Tuning a minibinder against an anti-sigma factor antagonist

The target is an anti-sigma factor antagonist from unclassified Syntrophobacteraceae.

Target sequence: MKINELKNDNVVILELEGRLDSSSLSDIESRLPGLIASGEQNILLDFSRLDYINSAGLRVLILAGKQLRKTGGRIVLCSMQEYIKEVFDISGFSNFFKILGSQSEALEAFR

Starting binder: NEEEEKEELKKAIEPAREILEEIIKKTKDPREKIALALIANMLEQFMDDLDDDDDEDDDDIDVFEEILEIVKKVIDKHIKEN

Folding the sequences together gives this model.
Amino acid sequence: MKINELKNDNVVILELEGRLDSSSLSDIESRLPGLIASGEQNILLDFSRLDYINSAGLRVLILAGKQLRKTGGRIVLCSMQEYIKEVFDISGFSNFFKILGSQSEALEAFR
Amino acid sequence: NEEEEKEELKKAIEPAREILEEIIKKTKDPREKIALALIANMLEQFMDDLDDDDDEDDDDIDVFEEILEIVKKVIDKHIKEN
Repeated sequence: MKINELKNDNVVILELEGRLDSSSLSDIESRLPGLIASGEQNILLDFSRLDYINSAGLRVLILAGKQLRKTGGRIVLCSMQEYIKEVFDISGFSNFFKILGSQSEALEAFR
Repeated sequence: NEEEEKEELKKAIEPAREILEEIIKKTKDPREKIALALIANMLEQFMDDLDDDDDEDDDDIDVFEEILEIVKKVIDKHIKEN
């Protein structure tokens, strides 16, 4: 899995590419907590190039979101492919996150 | 009483997990099967976290309770329909 990190104003943007599963977690599992520990409060994950996510990947995101809420921050997801969004909706895990259609729309949510 | 809370959660999970697996077997829609499997796998991951005696905080318990709520809703829905 490949992560492209950007920053727009006070929002850290992580653009994910490939698969977020047990075999590909190491980068995001270290990077997300590291960003939060460094004081970042507004984190946006862009799913436009993410083809797959499993329970291990989802766990990392849920725990990061909970950690952010402790410091008044938040995590937002955007650009989720239809297949992945449908699985989130059916499973009910879309209730754990704010999910928006595009990166620009998600950036407005932080303003 | 965090230790008692963990044990009560584990006892509630075993029957729910078994019912959920039966629901998954009977489900025809491929995307619904994947979504249910995601729930089941998430339960197992957080259940494994609860078995770790070096529990870092209560946040794992809170997330686990939210996931259990999702499971209960799925089971209740399938009982009413079947």

All structures and binding changes here are computational predictions, and none has been checked by measurement.

Problem: Would one expect Asn41Gly/Gln45Glu/Asp62Glu/Ile67Val to bind less well than the starting binder?

Solution: No, better binding is predicted, and this candidate becomes the parent, the design that further substitutions build on. Binder Val67 rests against target Phe93, which isoleucine only grazed, and the salt bridge to target Lys66 passes from binder position 62 to Glu66. Glu45 keeps glutamine's contacts and may suit the positive charge of target Arg59, while position 41 still just brushes target Ser55. No single substitution can take the credit.

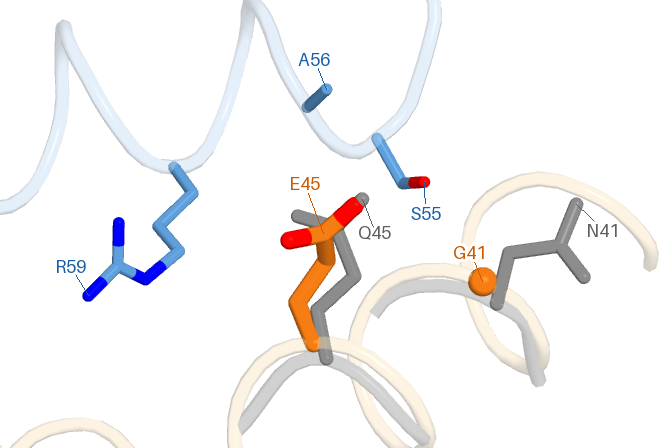
Gln45Glu and Asn41Gly near target Ser55, Ala56 and Arg59, with old side chains gray, new ones orange and target residues blue. Only one of the repeated predictions is pictured each time, with dashes for its possible hydrogen bonds; the description keeps to bonds found in a majority of the models.

Problem: If Asp49Ser/Asp55Gly/Glu66Asp/Glu69Ala were built, would it beat the parent?

Solution: Probably not; they are predicted to be even, so the parent stays. Binder positions 49 and 66 give up salt bridges to target Arg59 and Lys66, while 55 and 69 have no lasting contact either way. Those bridges may be worth little, as is common where water competes for the charges.

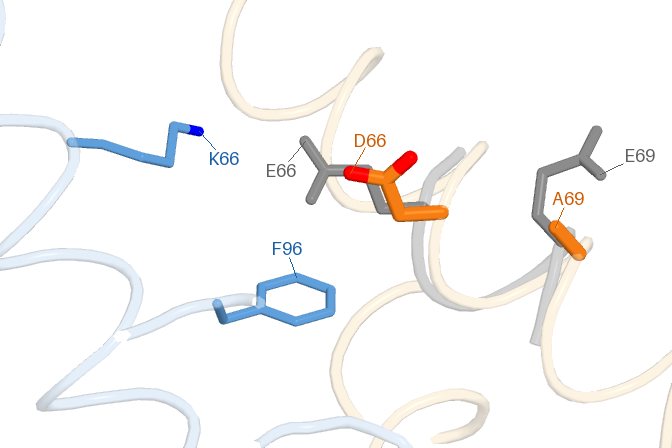
Glu66Asp and Glu69Ala with target Lys66 and Phe96.

Problem: If we introduce Glu32Arg/Leu38Phe/Ile39Leu/Glu66Ser, should we expect an improvement?

Solution: No, expect a large decline. On the binder's second helix, Phe38 reaches target Ile53 and Val87, but binder Ile34 loses Val87, and positions 35 and 39 lose target Ser91. The ring may be crowding its neighbors off the surface. Binder Ser66 also cannot keep the salt bridge to target Lys66.

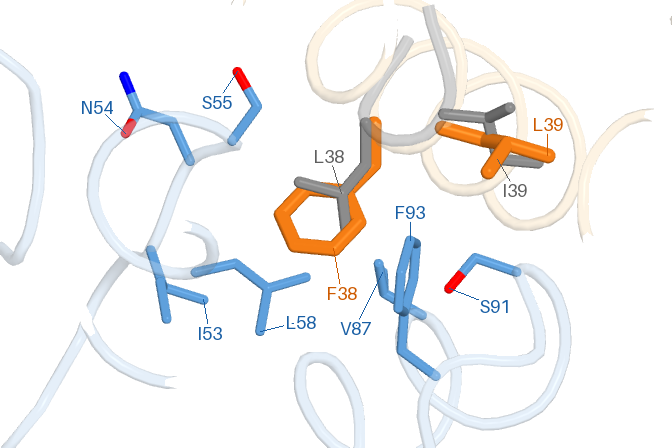
Leu38Phe and Ile39Leu among target Ile53, Val87, Ser91 and Phe93.

Problem: Does Leu38Met/Asp58Glu/Ile70Asn hurt predicted binding?

Solution: No, predicted binding is essentially unchanged, and the parent stays. Binder Met38 trades target Ser55 and Phe93 for Ile53 and Val87. On the third helix, Asn70 leaves target Phe93, hydrogen bonds to the backbone of Ser91 and meets Gly92 and Phe96. Losses elsewhere, including binder Glu66's bridge to target Lys66, may cancel the gains.

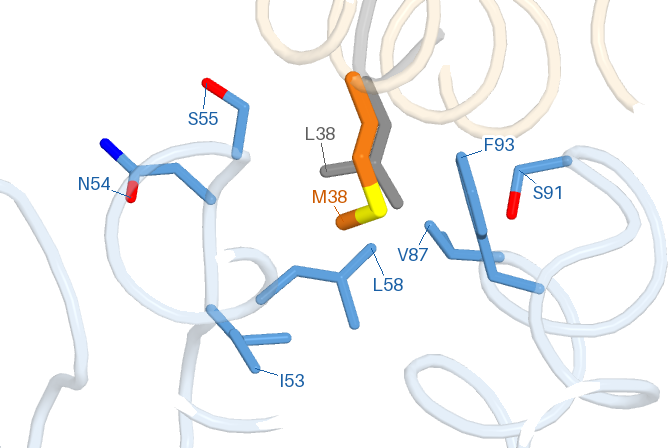
Leu38Met with target Ile53, Ser55, Val87 and Phe93.

Problem: What is the impact of Leu38Met/Ile39Leu on computed binding strength?

Solution: Predicted strength decreases. Binder Met38 exchanges target Phe93 for Val87, and Leu39 holds Phe93 but lets go of target Ser91. Salt bridges to target Glu82 and Lys66 also disappear. Even conservative hydrophobic swaps seem able to disturb the fit.

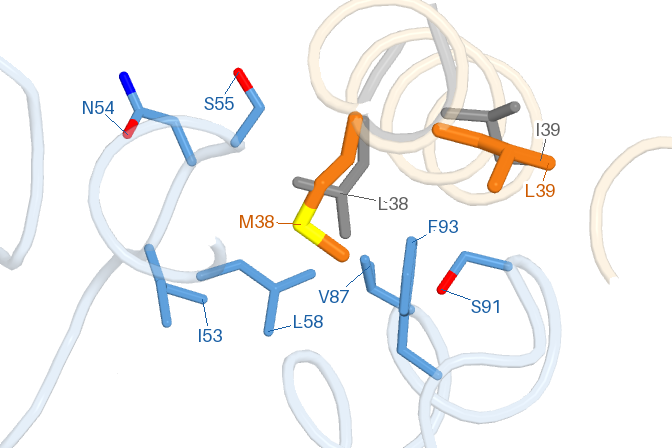
Leu38Met and Ile39Leu beside target Leu58, Val87, Ser91 and Phe93.

Problem: What does Lys25Ala/Leu50Phe/Asp57Asn do to the strength of the complex?

Solution: Nothing notable is predicted, so the parent stays. Binder positions 25 and 50 make no steady contact before or after. Removing the charge at loop position 57 ends its salt bridge to target Lys70, which therefore looks dispensable.

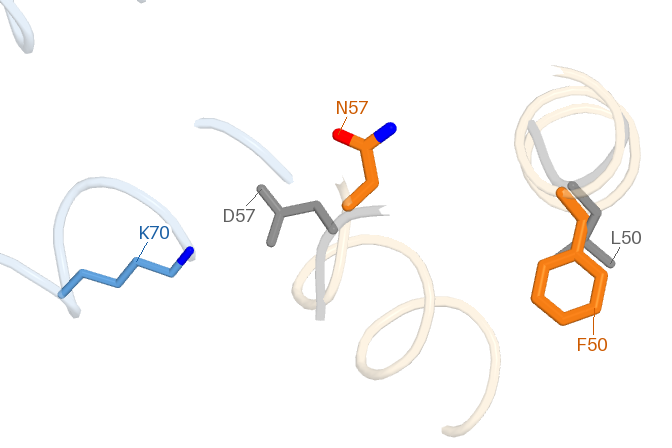
Asp57Asn and Leu50Phe with target Lys70.

Problem: Is weaker binding expected from Ala35Pro/Glu45Asn/Asp59Met?

Solution: Yes, weaker binding is predicted. Binder Pro35 loses alanine's contact with target Val87, and nearby binder Arg31 stops packing against target Tyr83 and Glu86. Proline lacks a backbone amide hydrogen and may distort the helix. The other substitutions could contribute too: Asn45 gains a backbone hydrogen bond to target Ser55 but loses Ala56, and Met59 forfeits the bridge to target Lys70.

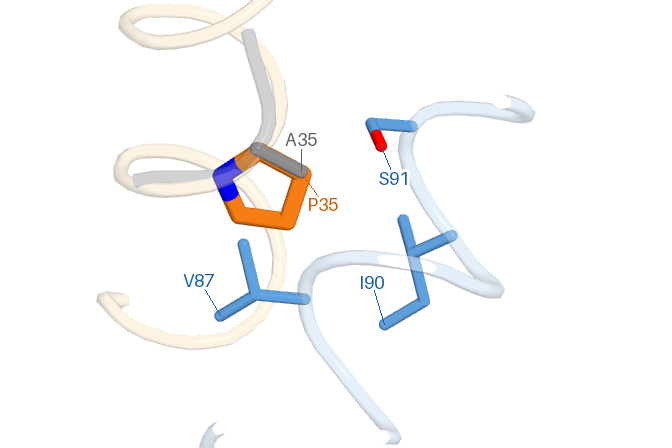
Ala35Pro facing target Val87, Ile90 and Ser91.

Problem: Assuming Leu38Phe/Asp55Ser were made, would it outdo the parent?

Solution: Probably not; it is predicted to fall short. Binder position 55 makes no steady contact, so Phe38 is the likelier cause. The ring adds target Val87 and Phe88 to leucine's partners, yet binder Ala35 loses Val87 and Arg31 loses target Glu82 and Tyr83. Again, bulk here appears to come at the neighbors' expense.

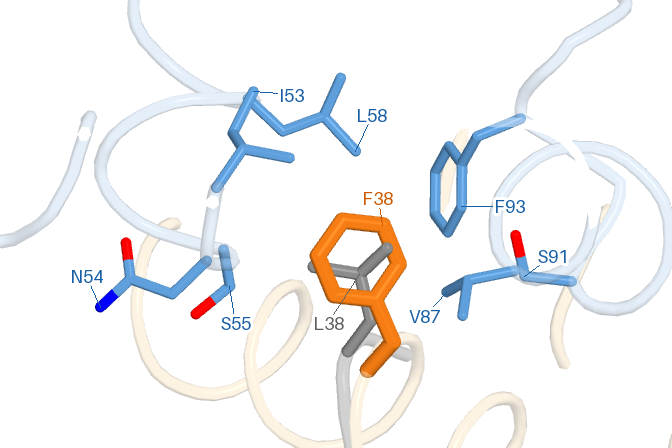
Leu38Phe among target Asn54, Leu58, Val87 and Phe93.

Problem: Should we expect Ile34Leu/Met42Phe/Val67Ile to improve the binder?

Solution: No, expect a steep decline. Binder Leu34 adds target Tyr52 and Tyr83, and Ile67 adds target Phe96. In the middle of the interface, Phe42 trades target Ser55 for Ile62, while binder Phe46 comes off target Arg59. A rigid ring may fit poorly where flexible methionine sat, though this candidate does not isolate it.

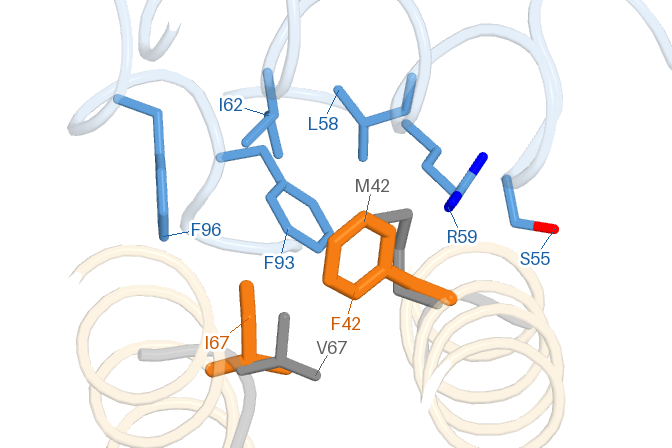
Met42Phe and Val67Ile with target Ser55, Arg59, Ile62, Phe93 and Phe96.

Problem: Does Ile34Phe/Leu38Ile/Asp60Met/Val63Ala harm modelled binding?

Solution: Yes, it is predicted to. Binder Ile38 no longer reaches target Leu58 or Phe93, and Ala63 gives up valine's contacts with target Ile62 and Lys66. Phe34 picks up target Tyr52 and Met60 settles on target Leu63, but these gains apparently cannot replace the lost packing.

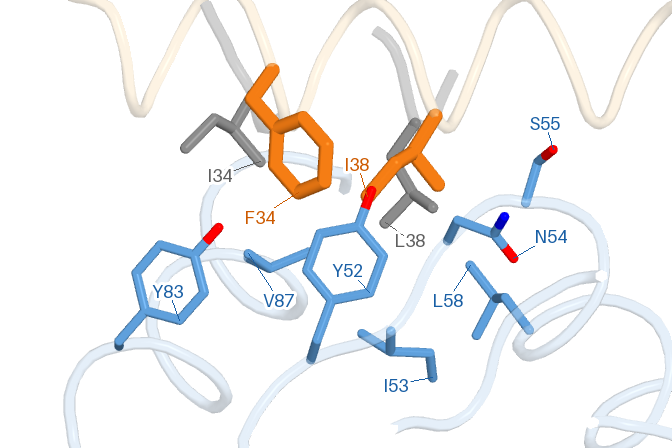
Leu38Ile and Ile34Phe near target Tyr52, Asn54, Leu58 and Val87.

Problem: How does Ile34Gln/Ala35Met/Asp60Met/Val67Thr affect predicted binding strength?

Solution: Computed strength drops sharply. Binder positions 34 and 35 both lose target Val87, although Gln34 hydrogen bonds to target Tyr83 and Met60 lies against target Leu63 and Lys66. Methionine may be too long for alanine's space, and Thr67 brings a polar group to the nonpolar target Phe93. Either could be costly.

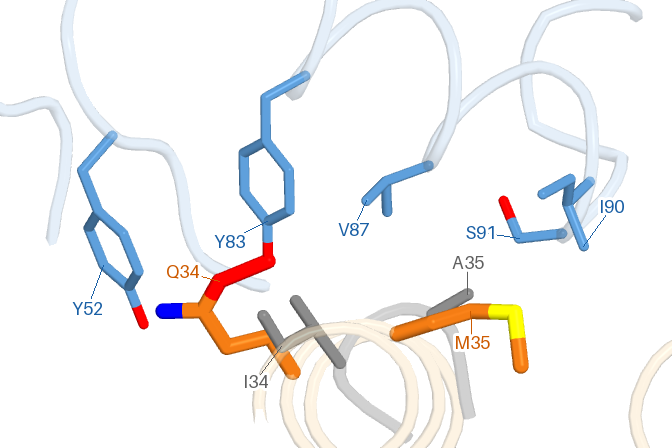
Ala35Met and Ile34Gln with target Tyr83, Val87, Ile90 and Ser91.

Problem: What does Ile34Gln/Glu45Trp/Asp59Ser do to the complex?

Solution: Its predicted strength hardly moves, and the parent stays. This time binder Gln34 keeps target Val87 and hydrogen bonds to Tyr83 and the Ile53 backbone, so glutamine alone is unlikely to explain the previous drop. Trp45 leaves target Ser55 and Ala56 for Ile62 and Leu63, while Ser59 loses the bridge to target Lys70. The effects may simply balance.

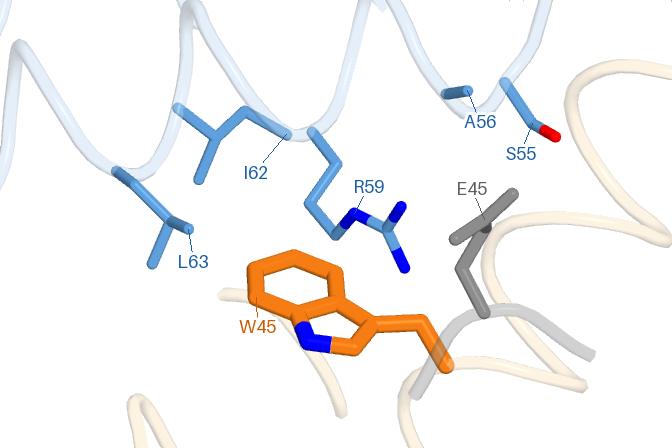
Glu45Trp beside target Ser55, Ala56, Arg59, Ile62 and Leu63.

Problem: Would one expect Ala35Leu/Asp57Asn/Glu62Arg to bind less well than the parent?

Solution: Yes, far weaker binding is expected. The binder cannot be placed reliably on the target, so there are no new contacts to interpret. Asp57Asn was tolerated earlier, which points toward Leu35 crowding target Val87, Ile90 and Ser91, or Arg62 repelling target Lys66.

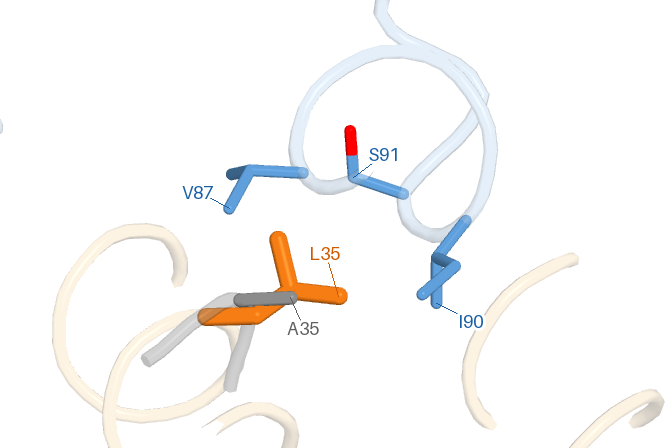
Ala35Leu with target Val87, Ile90 and Ser91.

Problem: If Leu38Met/Ile39Leu/Ile70Asn were built, would it beat the parent?

Solution: Most likely, yes; it is predicted to bind better and becomes the new parent. Binder Met38 gains target Ile53 and Val87 and gives up Ser55 while keeping Phe93, and Leu39 holds both target Ser91 and Phe93. Asn70 again hydrogen bonds to the Ser91 backbone and meets target Gly92 and Phe96.

Leu38Met/Ile39Leu alone fared worse, so Ile70Asn makes the difference in this setting, perhaps by fixing the third helix against the target. Yet Leu38Met/Asp58Glu/Ile70Asn only broke even, suggesting that the substitutions depend on one another.

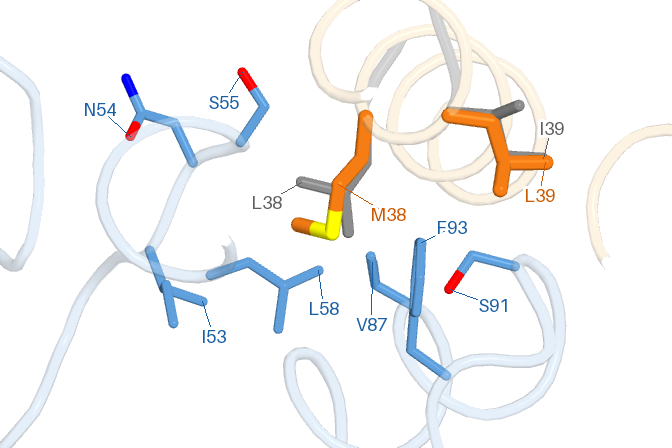
Leu38Met and Ile39Leu among target Ile53, Val87, Ser91 and Phe93.

Problem: If we introduce Ala35Gln/Asp59Glu/Asp60Leu/Glu62Leu, should the binder improve?

Solution: No, expect a large decline. The binder shifts on the target, with Gln35 leaving target Ile90 and Ser91 to hydrogen bond with Glu86. Binder Arg31 and Ile34 lose packing, Leu62 cannot bridge to target Lys66, and Glu59 switches from target Lys70 to Arg69. New contacts, such as Leu60's with target Ile62 and Leu63, do not rescue it. A larger residue at 35 is again a suspect.

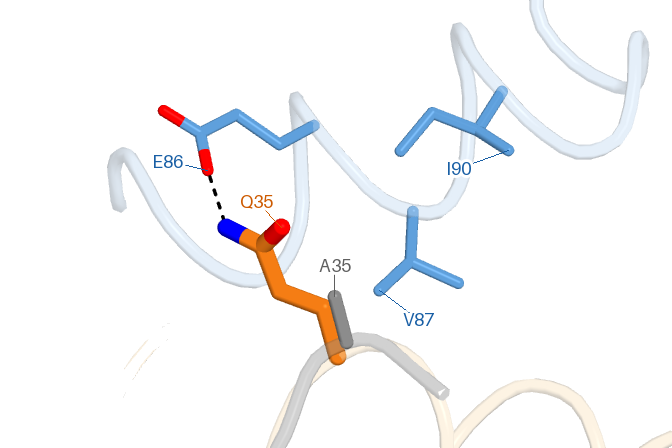
Ala35Gln near target Glu86, Val87 and Ile90, with the old binder laid onto the new pose.

Problem: Is Arg31Lys/Glu32Asp/Phe46Ile/Glu62Ile expected to hurt binding?

Solution: No, modelled binding is about the same, and the parent stays. Binder Lys31 keeps the bridge to target Glu86 but loses Glu82 and Tyr83, while Ile46 and Ile62 lose touch with the target. Binder Asp57 and Asp60 take over pairing with target Lys66, suggesting that these acidic residues can cover for each other.

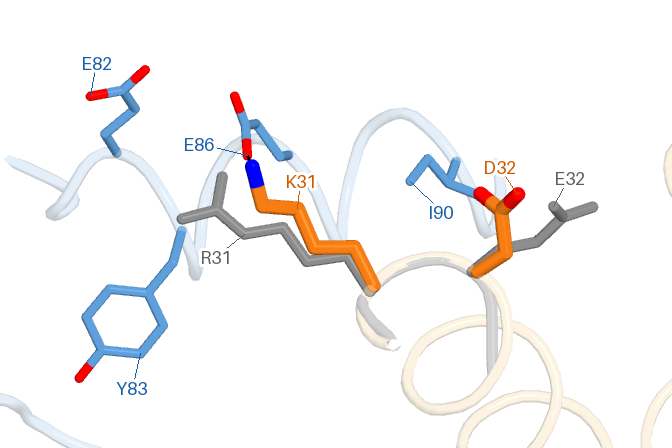
Arg31Lys and Glu32Asp with target Glu82, Tyr83, Glu86 and Ile90.

Problem: What impact does Glu45Leu/Met47Val/Asp48Tyr/Asp49Ser have on computed binding strength?

Solution: It is predicted to decrease. Binder Leu45 keeps glutamate's partners and Ser49 replaces a salt bridge with a hydrogen bond, so neither offers target Arg59 a negative charge. Asp49Ser was tolerated with Glu45 present, and losing both acids may be too much. Positions 47 and 48 stay out of contact, but binder Met38 also slips off target Val87 and Phe93.

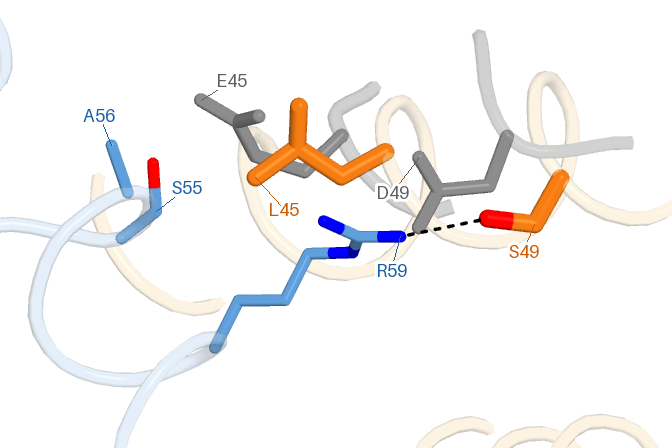
Glu45Leu and Asp49Ser near target Ser55, Ala56 and Arg59.

Problem: What does Ile34Ala/Asp58Glu do to the strength of the complex?

Solution: It is predicted to strengthen it, and both substitutions are kept. Binder Ala34 only grazes target Tyr83 and Val87, where isoleucine packed against Val87, and position 58 has no steady contact either way. The contacts do not explain the gain. Both new residues favor helices more than the old ones, which is one possible reason.

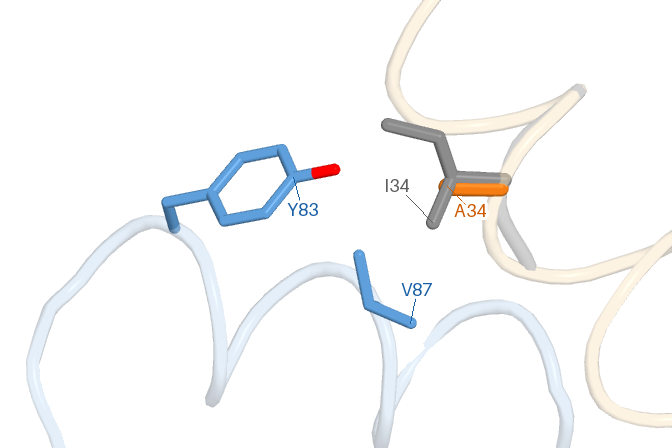
Ile34Ala beside target Tyr83 and Val87.

This last candidate is the best overall, with a confidently modelled interface and far better predicted binding than the start. It carries Ile34Ala/Leu38Met/Ile39Leu/Asn41Gly/Gln45Glu/Asp58Glu/Asp62Glu/Ile67Val/Ile70Asn.

Final binder: NEEEEKEELKKAIEPAREILEEIIKKTKDPREKAALAMLAGMLEEFMDDLDDDDDEDEDDIEVFEEVLENVKKVIDKHIKEN

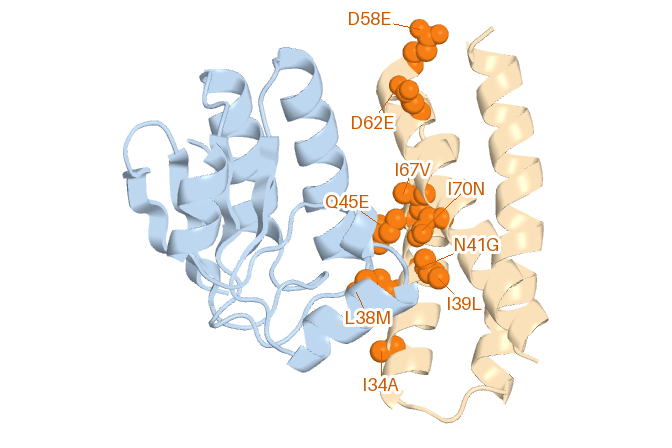
The final complex, with the target pale blue, the binder pale orange and side chains that differ from the start as orange spheres.

The predictions favor a binder that covers the target's Leu58, Val87 and Phe93 with nonpolar side chains of modest bulk. Ala35, Met38, Leu39 and Met42 on its second helix carry this patch. On the third helix, Val67 meets target Phe93 and Phe96, and Asn70 supplies a hydrogen bond to the target's Ser91 backbone. Met38 and Leu39 are favored only together with Asn70, and alanine suffices at binder position 34.

Around that center, the predictions favor complementary charge: a basic residue at binder position 31 for target Glu86, acidity at 45 or 49 for target Arg59, and acids along the loop and third helix for target Lys66, Arg69 and Lys70. Individual salt bridges often look replaceable.

They argue against anything larger than alanine at binder position 35, phenylalanine at 38 or 42, isoleucine at 38, and removing both acids beside target Arg59. Each of those came with other substitutions, so the warnings are inferences, best supported where they recur: larger residues at 35 and phenylalanine at 38.